Engineer: The target is a KH domain-containing protein: MQQTTDQIRNFLQFIALQFIKYPDEAQLKVAEVSDNHIRFRLVLNQNDVAILIGRNGFTASAIRNILKAAAVRDGIQATLQIVSHEEERQRMAAIEAGEIIEELPTDEDIAEQDDENLEEA

The starting minibinder is: MSREALREKLRDINRKALPPEVAEDPEVIEFFVDLHEGGLDLKEDPSAELTTRVLSRIIAASPNLSEEDKREAIARLRREGEEEAARQ

Computed backbone of the complex, before any changes:
């Protein structure tokens, strides 16, 4: 698991740097959600969120499919969320207030989130 | 920022991360210029074929994947690109 996590982390850093304009604002958060599920959350400048997701979410979908392929080989689920700093602050504040519980997003949840982020760009 | 200024900035960013043969390729540079401008105009996308080709070059240049992982990732990307192109 740790070697696969490191491989995916390094790949995400590599590919994100090709797309984003503000690398100094980029943060990659990694969490083991369960024994075989790793969540990656890439927190970016709002403009970079739209760029990395791409129109119709194609760029983000391509990146996620690469992560899924690498993780499935080792029996691991890997999820990737791409969010702005504002969205991350709002999510953390809501968790602290007890208004939401951090849960594993489904692929549909992530696609909806990407669509919302593109509209705000 | 003007398109020429954006091109220069993106060229500099690409040089830090990619081999010169990829980073200075006009097709790669124009892909990223179009993507950044397209983020301001959501009605225009690079074609799925061009997106697939540029992403494949970037994946192949990755220092972080084994050759087997690169090969599988590029094959998967090509399949998705074909499906997306069929929808366009």
């Amino acid at each position: 698991m740790q070697q696969t996590t490191d491989q995916i982390r390094n790949f995400l850093q590599f590919i994100a740097l090709q797309f984003i304009k503000y690398p100094d604002e980029a943060q990659l958060k990694v969490a083991e959600v369960s024994d075989n599920h790793i969540r990656f959350r890439l927190v970016l400048n709002q403009n970079d969120v739209a760029i990395l997701i791409g129109r119709n979410g194609f760029t983000a979908s391509a990146i996620r499919n690469i992560l899924k392929a690498a993780a499935v080989r080792d029996g691991i689920q890997a999820t990737l969320q791409i969010v702005s700093h504002e969205e991350e602050r709002q999510r953390m504040a809501a968790i602290e207030a007890g208004e939401i519980i951090e849960e594993l997003p489904t692929d549909e949840d992530i696609a909806e989130q990407d669509d919302e982020n593109l509209e705000e760009a | 920022m003007s398109r020429e200024a954006l091109r220069e900035k993106l060229r500099d960013i690409n040089r830090k991360a990619l081999p010169p043969e990829v980073a200075e390729d006009p097709e790669v540079i124009e892909f990223f210029v179009d993507l950044h401008e397209g983020g301001l105009d959501l009605k225009e996308d690079p074609s799925a074929e061009l997106t697939t080709r540029v992403l494949s070059r970037i994946i192949a240049a990755s220092p972080n994947l084994s050759e087997e992982d690169k090969r599988e990732a590029i094959a998967r990307l090509r399949r998705e690109g074909e499906e997306e192109a069929a929808r366009q």

Analyst: Every structure and binding effect discussed here is computed rather than measured.

Engineer: What happens to complex formation if the binder takes aspartate 45 to glutamate, leucine 65 to phenylalanine and aspartate 69 to serine?

Analyst: It is predicted to be favoured, making this variant the parent for further swaps. The starting design has no reliable placement. Now Glu45 hydrogen-bonds to the target's Arg55 backbone, Phe65 rests against target Phe11, Ile66 and Ala70, and Ser69 meets target Ala69. An aromatic ring plausibly suits that hydrophobic patch, but the swaps share the credit.

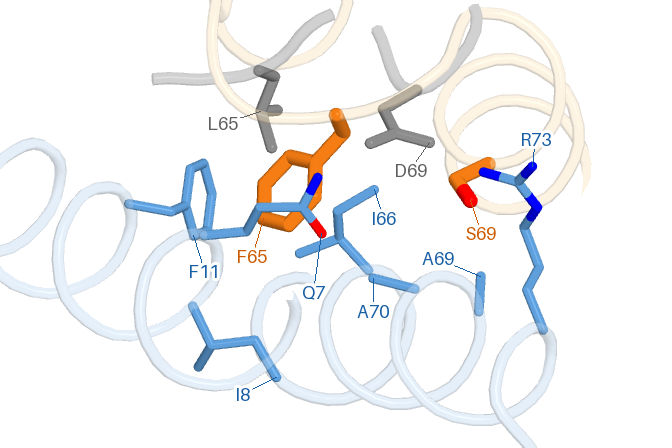
Leucine 65 to phenylalanine and aspartate 69 to serine, old side chains gray and new orange, with target Phe11, Ile66 and Ala69 in blue. These views use one predicted model apiece and draw its polar contacts as dashes; the text goes by what most predictions agree on, which may be fewer bonds.

Engineer: What verdict would you give phenylalanine 32 to tyrosine?

Analyst: Very unfavourable; predicted binding drops sharply. Phe32 lies against target Gln18 and Phe19, and with tyrosine the binder has no dependable position. The added hydroxyl may be buried without room or a partner.

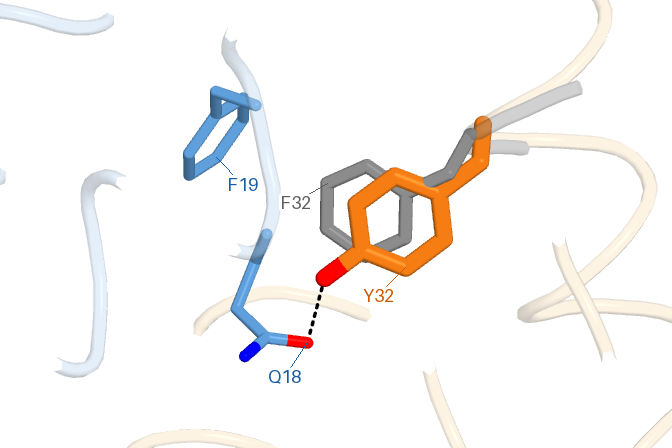
Phenylalanine 32 to tyrosine, beside target Gln18 and Phe19.

Engineer: Would I regret ordering lysine 43 to serine, asparagine 64 to isoleucine and alanine 85 to leucine?

Analyst: Not really; predicted binding is about the same, so the parent stays. Both loop positions trade glancing contacts for backbone hydrogen bonds, Ser43 to target Arg55 and Ile64 to target Gln7, with no evident net benefit. Position 85 has no lasting contact either way.

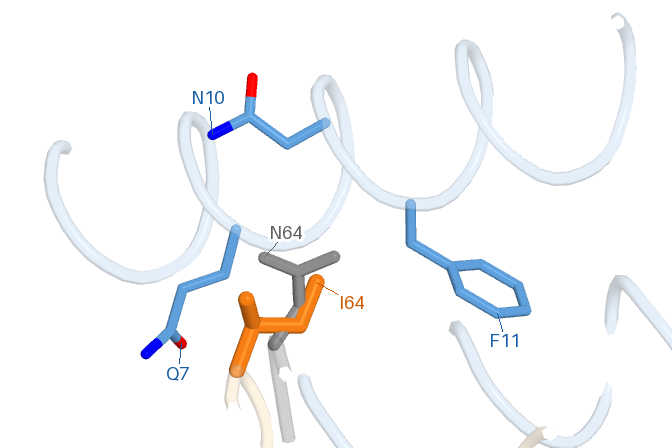
Asparagine 64 to isoleucine, near target Gln7, Asn10 and Phe11.

Engineer: How would threonine 52 to isoleucine, leucine 77 to glycine and glutamate 84 to tyrosine change engagement?

Analyst: They greatly weaken modelled engagement, leaving no credible complex. In the parent, Thr52 grazes target Phe58, Leu77 packs against it, and Glu84 hydrogen-bonds to target Asn56. Glycine removes a packing side chain and may loosen helix 5, though any of the swaps could contribute.

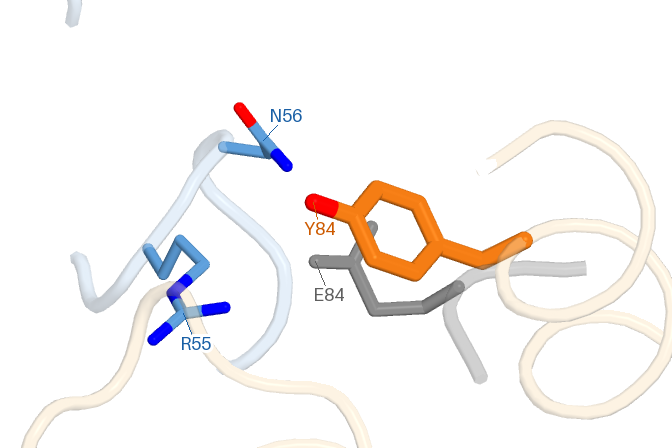
Glutamate 84 to tyrosine, overlaid on the parent's pose near target Arg55 and Asn56.

Engineer: Do histidine 36 to glycine, glycine 39 to phenylalanine and leucine 77 to glutamate improve on the parent?

Analyst: No, predicted binding declines steeply, and the placement becomes uncertain. Glycine cannot supply His36's side-chain hydrogen bonds to the backbone of target Gln18 and Phe19. Phe39 may crowd target Lys21 and Ile51, which Gly39 only brushes, and Glu77 would put charge beside target Phe58.

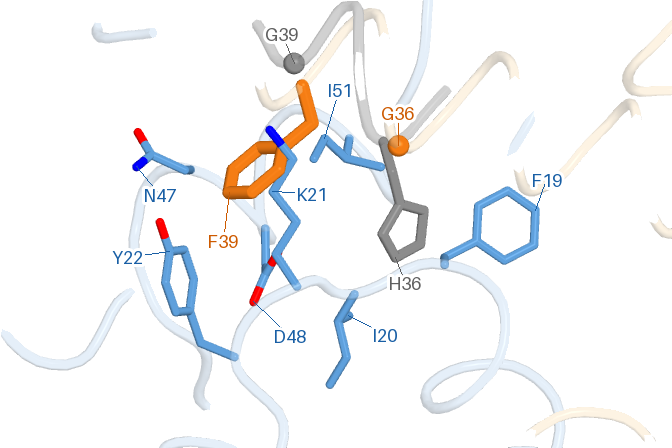
Histidine 36 to glycine and glycine 39 to phenylalanine, overlaid on the parent's pose near target Phe19, Lys21 and Ile51.

Engineer: Predict the outcome of histidine 36 to arginine with lysine 43 to serine.

Analyst: Complex formation is predicted to be favoured, and both swaps carry forward. Where His36 bonds to the target backbone at Gln18 and Phe19, Arg36 reaches it at Leu17, Gln18 and Ile20. Arginine's length and multiple donors may suit those carbonyls. Ser43 gives up a faint contact with target Arg55 and removes a positive charge near it, which could also help.

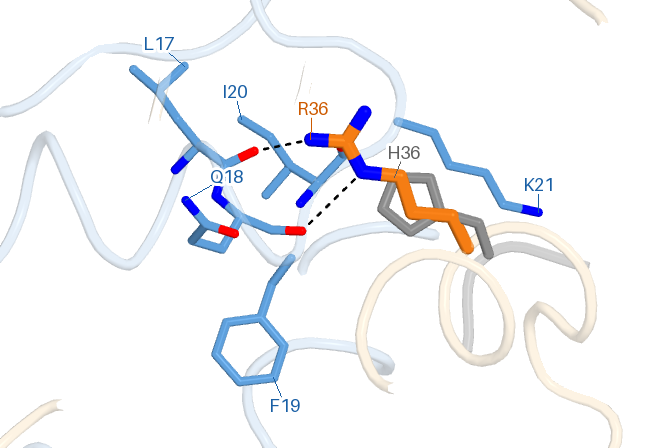
Histidine 36 to arginine, alongside target Leu17 through Lys21.

Engineer: What is your verdict on glutamate 45 to aspartate with glutamate 80 to methionine?

Analyst: Strongly unfavourable; expected binding falls, with no trustworthy pose. Glu45 forms a salt bridge with target Arg55, while Glu80 hydrogen-bonds to target Ser61 and Asn65. Aspartate may be too short, and methionine is a poor substitute for those polar bonds.

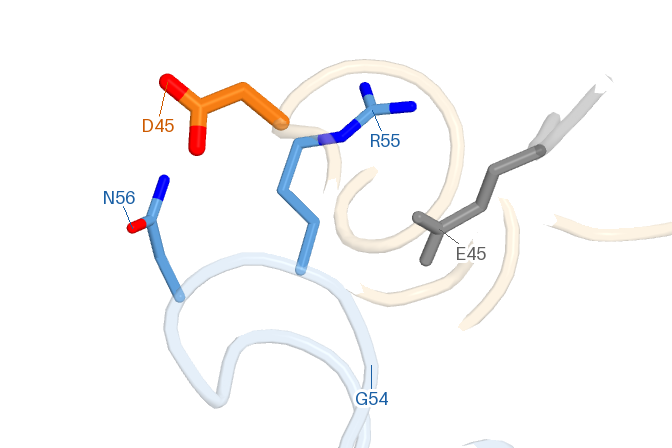
Glutamate 45 to aspartate, overlaid on the parent's pose near target Gly54, Arg55 and Asn56.

Engineer: Is arginine 36 to histidine with serine 69 to aspartate something I'd regret ordering?

Analyst: Probably; predicted binding gets much worse. His36 bonds to the target backbone at Phe19, replacing arginine's wider network. Asp69 gains a salt bridge to target Arg73 but loses serine's bond to the target's Ala69 backbone. A new charge pair apparently need not repay lost backbone bonds.

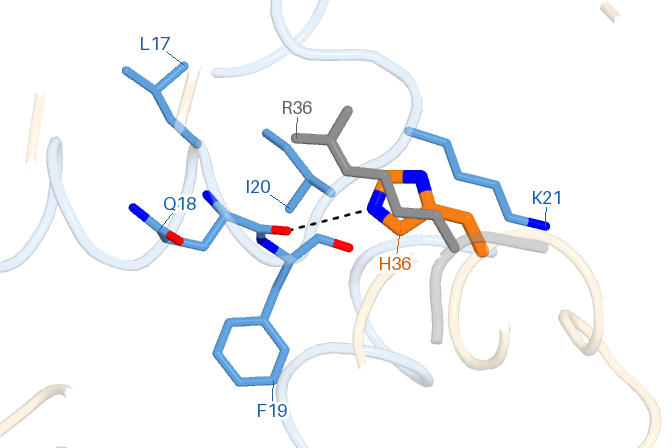
Arginine 36 to histidine, alongside target Leu17 through Lys21.

Engineer: How would alanine 48 to leucine affect engagement?

Analyst: It severely weakens predicted engagement. Ala48, in helix 4, just skims target Phe58, and the leucine variant finds no convincing fit. That light contact probably marks a space too tight for a larger side chain.

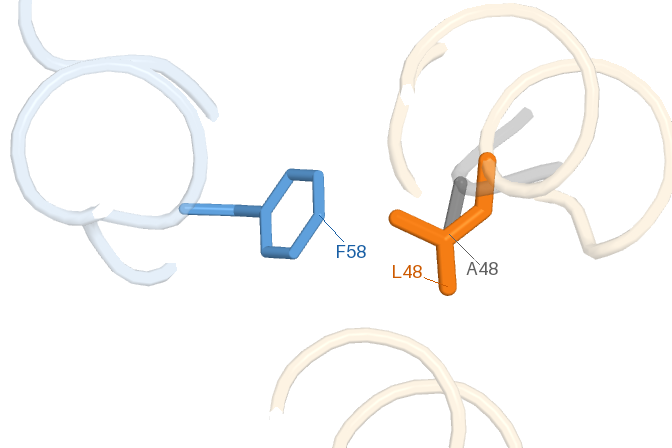
Alanine 48 to leucine, next to target Phe58.

Engineer: Compared with the parent, does alanine 48 to methionine with leucine 77 to alanine bind better?

Analyst: No, computed binding is far poorer, with no reliable arrangement. Methionine may also crowd target Phe58, while alanine lacks the reach of Leu77 toward target Phe58 and Ala62. The two effects cannot be separated here.

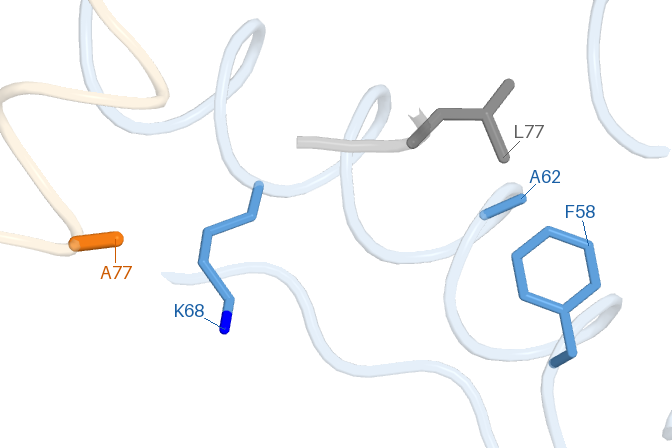
Leucine 77 to alanine, overlaid on the parent's pose near target Phe58 and Ala62.

Engineer: What do you predict for leucine 10 to serine?

Analyst: Complex formation is expected to be favoured, and this becomes the parent. In helix 1, Leu10 leans on target Gln18, whereas Ser10 hydrogen-bonds to it. A hydroxyl likely suits that amide better. Neighbours adjust too: binder Ile13 now meets target Gln18, and binder Phe32 moves from target Phe19 to Phe14 and Ile15, although binder Arg36 loses some backbone bonds.

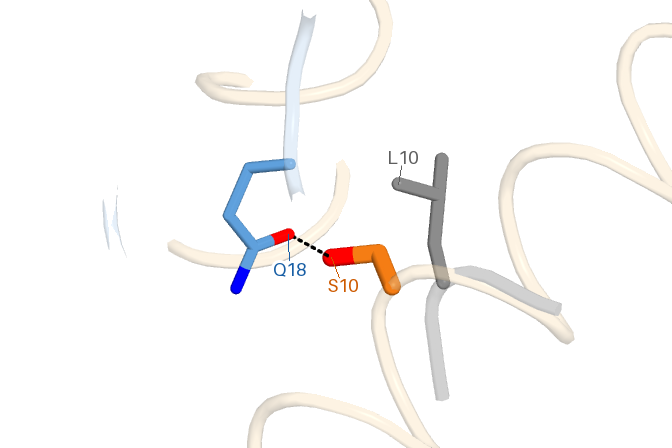
Leucine 10 to serine, beside target Gln18.

Engineer: How would you judge asparagine 64 to isoleucine with alanine 85 to leucine on this parent?

Analyst: Favourable; predicted binding goes up, and both are kept. Ile64 retains the backbone bond to target Gln7 and adds packing there, while binder Glu80 settles against target Ser61. Leu85 still makes no steady contact. Both swaps appear in the earlier neutral variant, so context seems to matter, though the contacts don't show why.

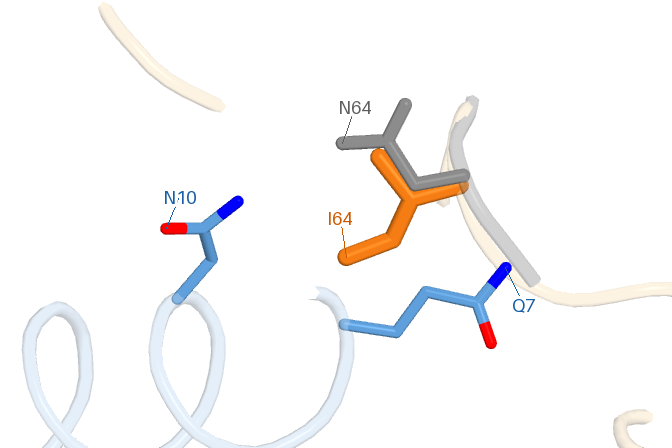
Asparagine 64 to isoleucine, near target Gln7 and Asn10.

Engineer: Would I regret serine 69 to tyrosine, glutamate 72 to isoleucine and leucine 77 to valine?

Analyst: Probably; modelled binding is far worse. Tyr69 loses serine's bonds to the backbone of target Ala69 and Ala70. Ile72 gives up contact with target Ala69 and Val72, and Val77 only grazes the target where leucine packs against its Ala62 and Ile66. The binder shifts, perhaps because helix 5 fits less closely, and loses its bonds to target Gln18.

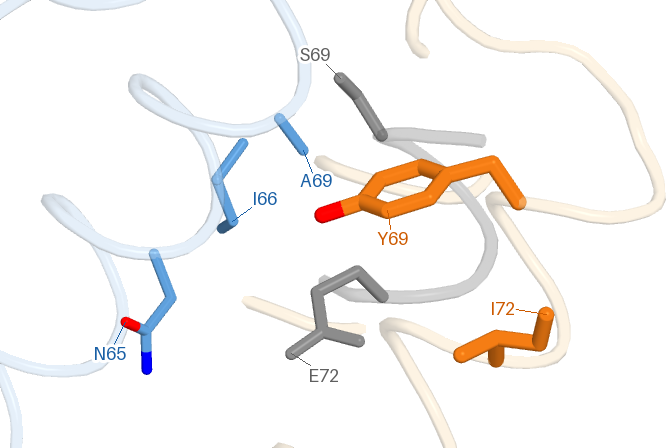
Serine 69 to tyrosine and glutamate 72 to isoleucine, with the parent overlaid on the new pose near target Asn65, Ile66 and Ala69.

Engineer: What would arginine 36 to alanine with alanine 73 to serine do to engagement?

Analyst: They are predicted to weaken it greatly. Ala36 still touches target Phe19 but loses arginine's contacts with target Ile20 and Lys21. Ser73 only brushes target Ile66, where alanine sits snugly, so its hydroxyl may be unwelcome on that nonpolar surface.

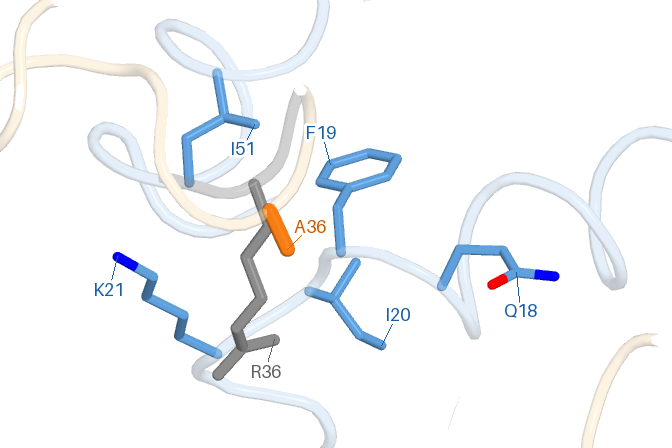
Arginine 36 to alanine, near target Phe19, Ile20 and Lys21.

Engineer: Does phenylalanine 65 to histidine with glutamate 68 to aspartate improve on the parent?

Analyst: No, predicted binding declines heavily, and no clear pose remains. Phe65 nestles against target Gln7, Phe11 and Ala70, and Glu68 lies along target Arg73. Histidine may be too polar for its patch, and aspartate too short.

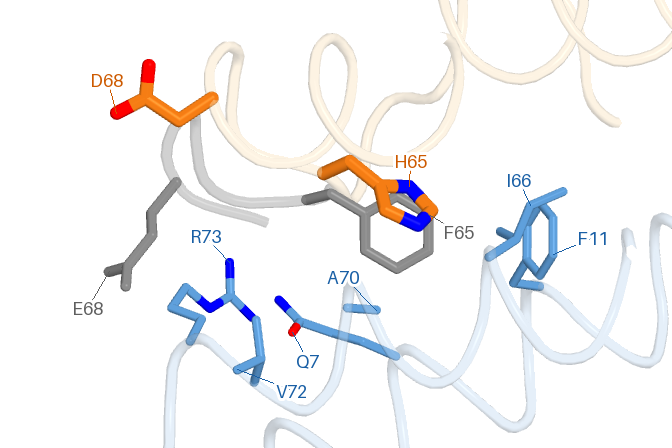
Phenylalanine 65 to histidine and glutamate 68 to aspartate, near target Phe11, Ala70 and Arg73.

Engineer: Predict the outcome of phenylalanine 65 to methionine with alanine 73 to methionine.

Analyst: Complex formation is predicted to be strongly disfavoured. Met65 still meets target Phe11 and Ala70, and Met73 spreads beyond target Ile66 to Asn65 and Ala69. Yet the binder shifts, and helix 1 loses its contacts with target Gln18. Extra bulk at 73 may lever it aside, or the missing ring may matter.

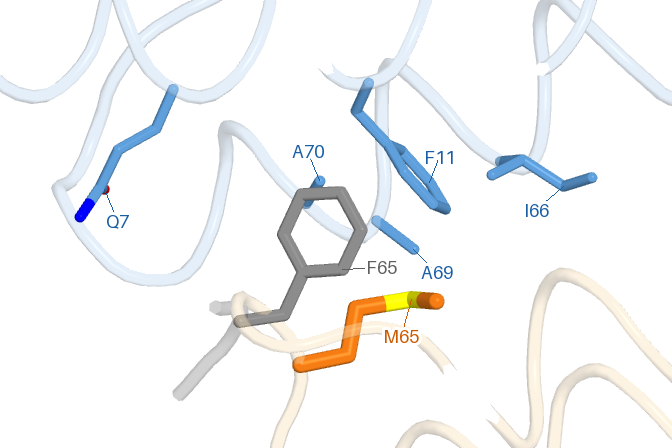
Phenylalanine 65 to methionine, near target Phe11, Ile66 and Ala70.

Engineer: Which design is best overall?

Analyst: The current parent, predicted to bind far better than the start. It carries Ser10, Arg36, Ser43, Glu45, Ile64, Phe65, Ser69 and Leu85: MSREALREKSRDINRKALPPEVAEDPEVIEFFVDLREGGLDLSEEPSAELTTRVLSRIIAASPIFSEESKREAIARLRREGEEELARQ

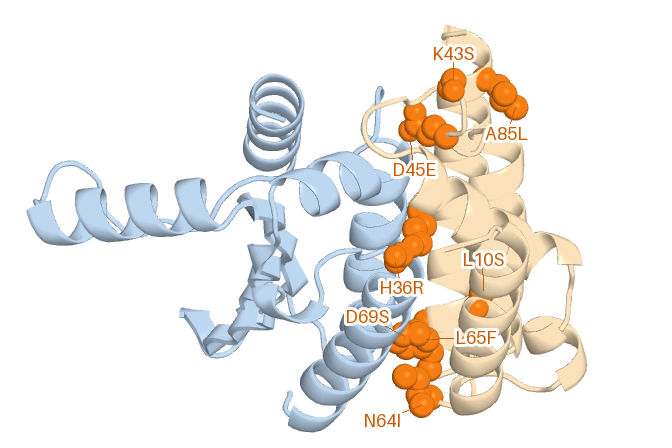
The whole final complex, target pale blue and binder pale orange, with side chains that differ from the start as orange spheres.

Engineer: What does this target want from a binder?

Analyst: The predictions favour hydrophobic anchors: binder Phe32 against target Phe14 and Ile15, Phe65 against target Phe11, and Leu77 against target Ala62 and Ile66. Around them, they favour hydrogen bonds: binder Ser10 to target Gln18, Glu80 to target Ser61 and Asn65, and long Arg36 and Glu45 and small Ser69 to the target's backbone. Binder positions 48 and 73 seem best left as alanine.

They disfavour tyrosine at binder position 32 and leucine at 48, each tested alone. Less certainly, since the swaps come in groups, they argue against shrinking or charging Leu77, replacing Phe65, enlarging Ser69 or Ala73, and stripping the polar groups from Arg36 or Glu80.